# An antibody Fv against a Flavobacteriales LTXXQ motif protein

Target, an LTXXQ motif family protein (possibly one domain of it): MKKIIITLLFLAISFNSFSQKQKRGKHIKALKIAFITERLDLTTEEAEQFWPVYNAFETQRESLRKESRELRRGLDIETISDKEANDLVNSLISLENKRHSIQTNQIKDLLKVLPAKKIILLKATEDAFNKRMFEEMKKRKEQFRKNKP

Starting antibody Fv: VH: DVQLQESGPSLVKPSQTLSLTCSVTGDSINFIIWSWIRKFPGNRLEYMGYVLFRGRTRYNPSLKSRISITRDTSKNQYYLDLNSVTTEDTATYYCANPWDFYWGQGTLVTVSA VL: DIVLTQSPATLSVTPGNSVSLSCRASQSIDAALHWYQQKSHESPRLLIKYASMLESGIPSRFRGRGRGTRFRLSINSVETEDFGMYFCQQNEELPFTFGGGTKLEIK

Predicted complex (target, then binder):
Amino acid sequence: MKKIIITLLFLAISFNSFSQKQKRGKHIKALKIAFITERLDLTTEEAEQFWPVYNAFETQRESLRKESRELRRGLDIETISDKEANDLVNSLISLENKRHSIQTNQIKDLLKVLPAKKIILLKATEDAFNKRMFEEMKKRKEQFRKNKP
Amino acid sequence: DVQLQESGPSLVKPSQTLSLTCSVTGDSINFIIWSWIRKFPGNRLEYMGYVLFRGRTRYNPSLKSRISITRDTSKNQYYLDLNSVTTEDTATYYCANPWDFYWGQGTLVTVSA
Amino acid sequence: DIVLTQSPATLSVTPGNSVSLSCRASQSIDAALHWYQQKSHESPRLLIKYASMLESGIPSRFRGRGRGTRFRLSINSVETEDFGMYFCQQNEELPFTFGGGTKLEIK
């Protein structure tokens, strides 16, 4: 029953989410929430504590991605000086260190509210979700190519 | 440890240009996005704008015709110029990085005849 | 621009009591809401980032909650050092904006 509902949600999102990039992002987040909730079998108490922590770290990751895009907006490798290139490499190292810190801090904070087994399952669940989203988008692109004149 | 310090005049006459300097230590201004924020006497905070990698800027639309944010990477400093000031521009001015939550100590600038 | 509305404008409390401050966003900002304390003649001090993450060095009596458009900052057992201004800020989209502030004062 729950697997069928999740599959129908994926199909519905695939049809609608390709029309607008921002709208697609919101639908993908909703799918991810449904997928994680089902796979982790969270108790009511676990869910009430888990989602605020998870959402805060996901928002922090998105903020980091936005910072990275703004930092590199308009970069042209053919016109950048050696000094500017070195500064950019150091910036990329700094961004990677932040990304790593976010991930390790998430694990530490989630240990306060979930059993370790569910945290291990969360990582596998996130990987499975990403793989499934990639496969669904690949299928939509292939169907679009076949329908072209 | 990253530190930001504002400097510049504390008094500016109406119609003149307000010019401030932010000196950054502990990090290169090429690594992150640097901004100016001001706090009015009524405690209202306003984002003014920011400077990006390679000196690109983005300004609060309410200030677009009057504001210029520039930088000097060799001095690790960035600057605020606010043209044609009035008494409504009296505020405490902060340099800040809103992505990593760094703030300078702030400098009060009074616009008065 | 995303408008942040803080309430109440002023909150009077006796030390030892608990309080809750509100911040409402004009559109969803997920968890991209941050709380600052500012005392007279000081720079803003970050308390909570991303709605619920307590900044290092901030006492655990401070707690943030919320997602989307409704956010709260709670202070359990207010201490005399907690009086001052509190601001919320969003960094979901540019320009980043601030709430009008809540003044926490002694009753």

The site was mostly helical. The heavy chain faced the target from K66 to K98, where leucines lay among charged residues, while the light chain covered K29 and N55 to K66. Every structure and outcome here came from a model's prediction, with nothing measured at the bench.

Numbering runs sequentially along each chain. Binder residues are marked heavy or light, and unmarked residues are the target's. Each mutant was built from, and compared with, the best design so far, called the reference.

## The heavy loops near E70 and L75

In heavy I33F + G55R, the old isoleucine had packed on E70, and the glycine had no steady contact. Making these mutations raised predicted binding, and the mutant became the reference. Heavy F33 reached E67, E70 and L71, while heavy R55 found no steady partner. The pose shifted, bringing heavy I29 to S94 and heavy I32 to S91 and S94. The larger ring probably covered more of the helix, though its effect was not isolated.

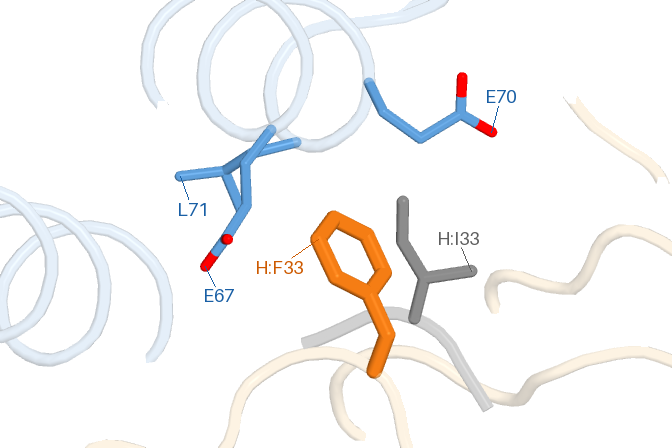
Heavy I33F beside E67, E70 and L71, with the old side chain gray, the new one orange and target residues blue. Here and below, any dashes link polar atoms that lie close in one sampled model; only those that persist from model to model count as bonds in the text.

Heavy R54K + R56M replaced two arginines. The first had packed on K83; the second had touched L75, hydrogen-bonded to the R73 and G74 backbone and formed a salt bridge with E84. Against the target, this made for a far worse predicted binder. Heavy K54 had no steady contact, and heavy M56 kept only L75. Methionine can pack, but its side chain cannot replace arginine's charge or hydrogen bonds, a plausible source of the loss.

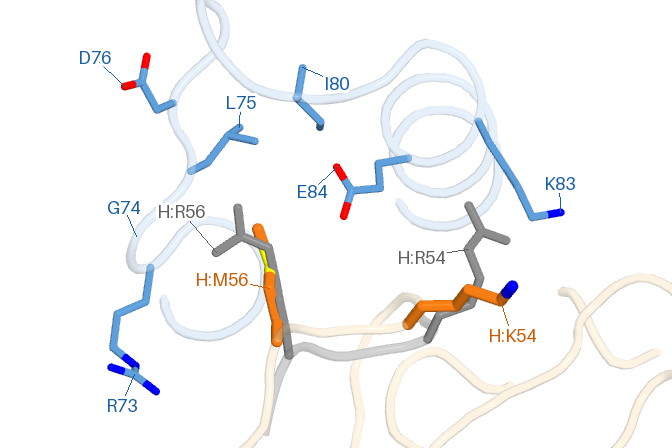
Heavy R54K + R56M with nearby residues including R73, G74, L75, K83 and E84.

## From the light-chain contacts to S94 and K98

Light M53L + E92D changed a methionine resting on A56 and F57, and a glutamate holding K66 by a salt bridge and a backbone hydrogen bond. With this pair, predicted binding improved, and both mutations entered the reference. The new residues kept the same partners, so the contacts did not explain the gain. Shorter, less flexible side chains may have been easier to hold in place.

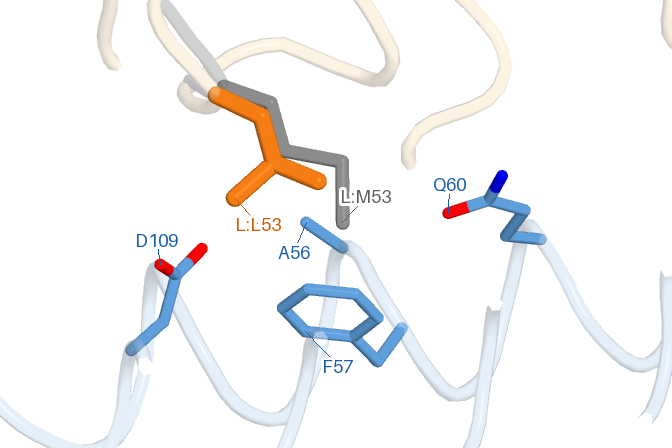
Light M53L near A56, F57, Q60 and D109.

Before heavy N30I + R56Y, the asparagine had hydrogen-bonded to N97 and, through a backbone bond, to K98. The arginine had bonded to the R73 backbone and packed on L75. When both were changed, predicted binding fell steeply. Heavy I30 only grazed S91 and S94, and its neighbors lost S94. Heavy Y56 bonded to R73 and packed on R73 and G74, but left L75. A branched hydrophobe probably suited the polar surface near N97 poorly, although losing the arginine could also have mattered.

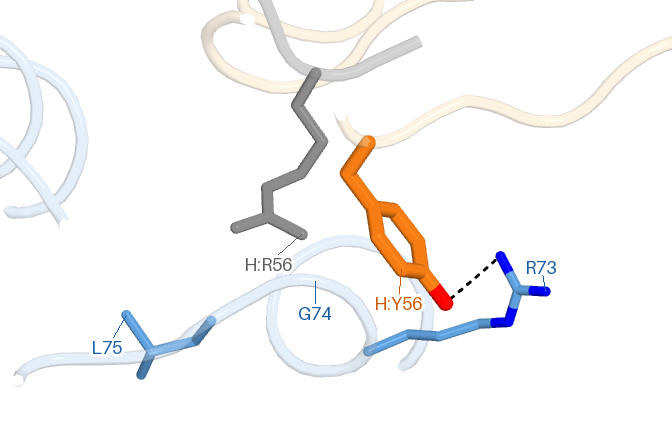
Heavy R56Y beside R73, G74 and L75.

Heavy I29K + N30Q altered the same asparagine, along with an isoleucine that had a backbone hydrogen bond to S94. The model judged this a better binder, and it became the reference. Heavy K29 scarcely reached S94, but heavy Q30 made backbone hydrogen bonds with S94 and K98 and packed on K98. Heavy I32 also gained E67. Glutamine's extra length may have seated the loop better while keeping it polar.

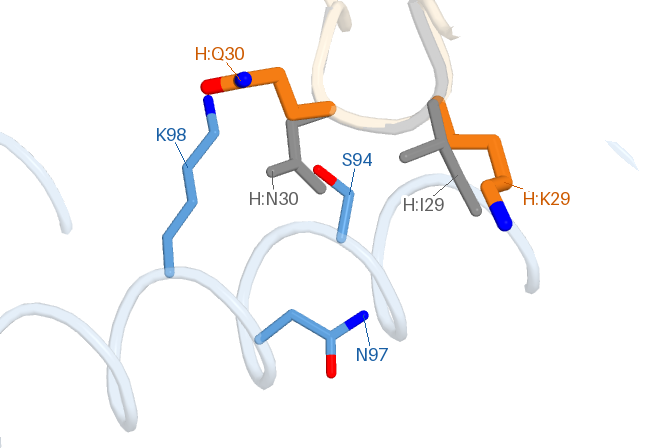
Heavy I29K + N30Q near S94, N97 and K98.

In heavy L52I + D100Y, the leucine had packed on L71, and the aspartate had formed a salt bridge with K98 while lying near the like-charged E67. With these mutations, predicted binding weakened greatly. Heavy I52 kept L71, and heavy Y100 bonded to E67 and packed on E67 and K98. However, the salt bridge was gone, and heavy Q30 lost K98. Pairing with that lysine may have mattered more than relieving the repulsion.

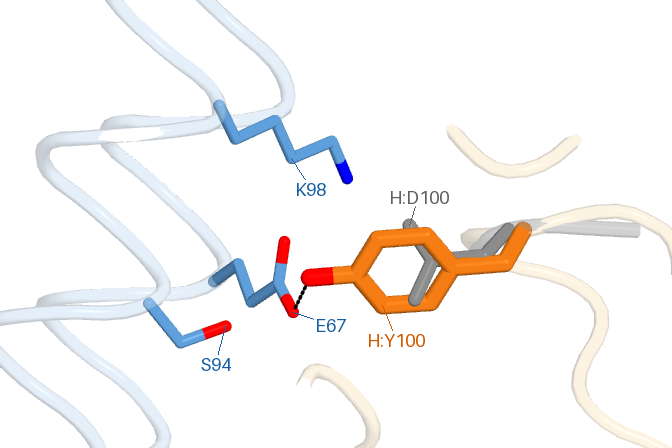
Heavy D100Y among E67, S94 and K98.

Heavy Q30S + light D30M replaced the glutamine at S94 and K98 and an aspartate that had paired with K29. After these changes, predicted binding stayed about level, and the reference was kept. Heavy S30 retained only the backbone bond to S94, while light M30 packed on T59 and E62. Light Y50 lost its hydrogen bond to S63. New packing may have offset the losses, or those contacts were worth little.

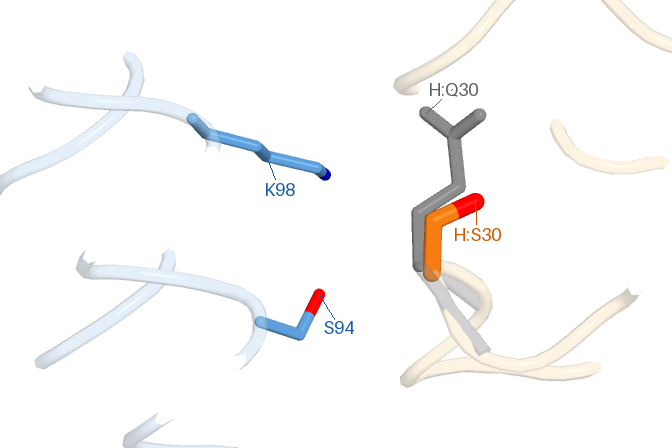
Heavy Q30S beside S94 and K98.

## The central helix, A56 to L71

Heavy F33Y + light D92Q changed the ring lying on E67, E70 and L71 and the aspartate holding K66. The result was a much poorer predicted binder. Neither new residue made steady contact, and heavy R58 stopped packing on E70. The added hydroxyl may not have fitted, or neutralizing the partner of K66 may have loosened this region.

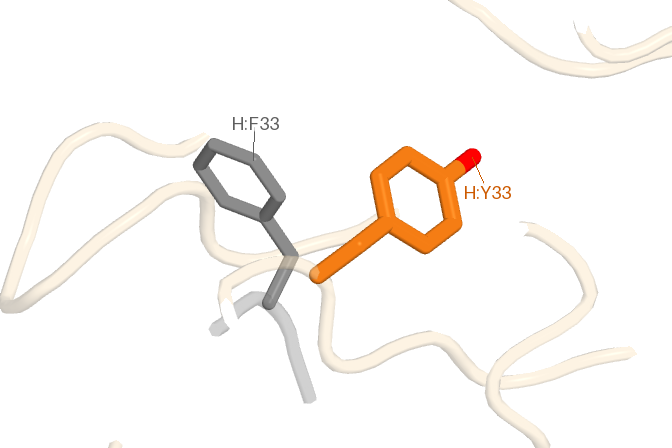
Heavy F33Y, with the old binder laid onto the new pose and no target residue close enough to draw.

Heavy Y50G + light Y50T removed two tyrosines. The heavy one had packed on and bonded to E70; the light one had spanned A56, T59, Q60 and S63, bonding to S63. With both replaced, predicted binding weakened sharply. Heavy G50 had no steady contact, and heavy F33 lost L71. Light T50 kept A56, T59 and Q60, bonding to Q60, but missed S63. The small replacements probably left too much helix uncovered.

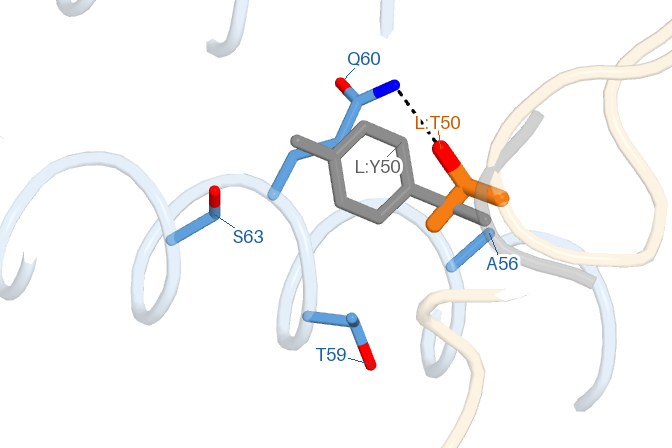
Light Y50T against A56, T59, Q60 and S63.

In heavy F33N + light L94H, both original side chains had packed on E70, the phenylalanine also on E67 and L71. Making this pair lowered predicted binding. Heavy N33 merely brushed E67, light H94 had no steady partner, and heavy Y50 no longer packed on E70. Despite its charge, this patch seemed to favor nonpolar cover, since a glutamate's carbon stem also offers a packing surface.

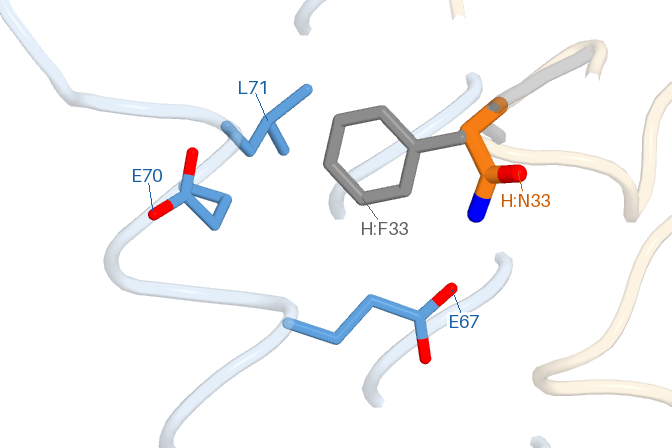
Heavy F33N near E67, E70 and L71.

Heavy I32F + light Y50M changed an isoleucine set among E67, S91 and L95, plus the tyrosine spanning A56 to S63. The predicted binder was far worse. The model could not place it reliably, so no new contacts could be read. Phenylalanine may have crowded the space between helices, or methionine may have been a poor substitute for a flat ring.

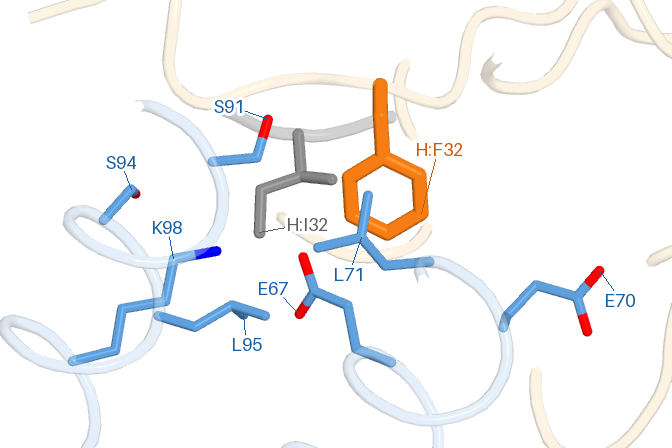
Heavy I32F with surrounding residues including E67, L71, S91 and L95.

## The leucine patch and its charged surroundings

Before heavy F53L + W99Q, the phenylalanine had covered L71, L75, E84, D87 and L88, and the tryptophan had packed on E67. With these mutations, predicted binding weakened. Heavy L53 no longer reached L75 or E84, heavy Q99 kept E67, and heavy I32 lost E67 and S91. Leucine was probably too small to span the patch, though the tryptophan's bulk may also have been missed.

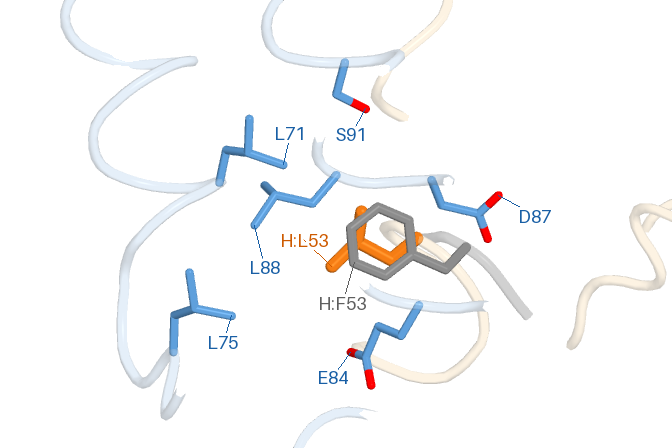
Heavy F53L among L71, L75, E84, D87, L88 and S91.

Heavy R58E + light Y50F reversed the charge of an arginine that had packed on E70 and R73 and paired with E70, and removed the hydroxyl that had bonded to S63. Once these changes were made, predicted binding dropped a long way, and no dependable pose emerged. Repulsion from E70 was a plausible cause, particularly as the S63 bond had disappeared in an earlier mutant without a net penalty.

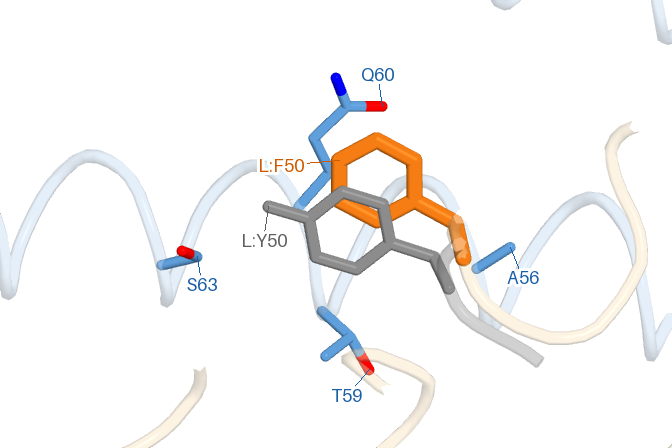
Light Y50F beside A56, T59, Q60 and S63, with the mutant laid onto the earlier design's pose.

Heavy F53Y + light D92E added a hydroxyl to the ring on the leucine patch and restored the original glutamate opposite K66. Against the target, this made for a much worse predicted binder. Light E92 kept both bonds to K66. Heavy Y53 bonded to the L71 backbone and packed on L71 and L88, but lost L75, E84 and D87, while heavy R56 lost its E84 salt bridge. The hydroxyl may have pulled the ring out of position, though the longer acid could have contributed.

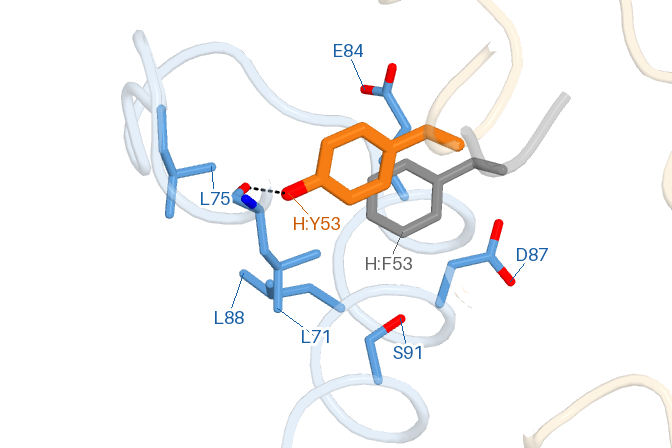
Heavy F53Y near L71, L75, E84, D87, L88 and S91.

## What the target wants

The best design carried heavy I29K + N30Q + I33F + G55R and light M53L + E92D. Its predicted binding was far better than the start's, and its interface was modelled with confidence.

Final sequence: VH: DVQLQESGPSLVKPSQTLSLTCSVTGDSKQFIFWSWIRKFPGNRLEYMGYVLFRRRTRYNPSLKSRISITRDTSKNQYYLDLNSVTTEDTATYYCANPWDFYWGQGTLVTVSA VL: DIVLTQSPATLSVTPGNSVSLSCRASQSIDAALHWYQQKSHESPRLLIKYASLLESGIPSRFRGRGRGTRFRLSINSVETEDFGMYFCQQNDELPFTFGGGTKLEIK

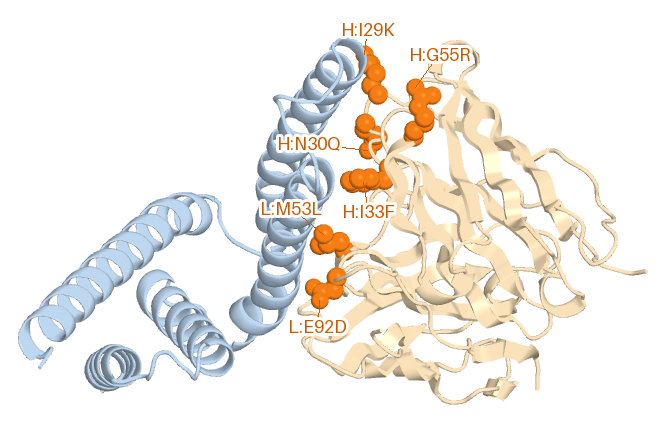
The final complex, with the target pale blue, the binder pale orange and side chains that differ from the start as orange spheres.

Because mutations came in pairs, each positional preference is an inference. The predictions favored a nonpolar core, with phenylalanine at heavy 33 over E67, E70 and L71, phenylalanine at heavy 53 across L71, L75 and L88, and isoleucine at heavy 32 between the helices. They also favored tyrosine at position 50 of both chains, leucine at light 53 against A56 and F57, and a polar residue at heavy 30 near S94 and K98.

Around that core, they favored complementary charges: heavy R54, R56 and R58 opposite D87, E84 and E70, heavy D100 opposite K98, and light D92 opposite K66. The light D30 bridge to K29 appeared more negotiable. The changes to avoid, by these predictions, were shrinking the central rings, adding hydroxyls to the two phenylalanines, enlarging heavy 32, and neutralizing or reversing the charges that paired with E70, E84, K66 and K98.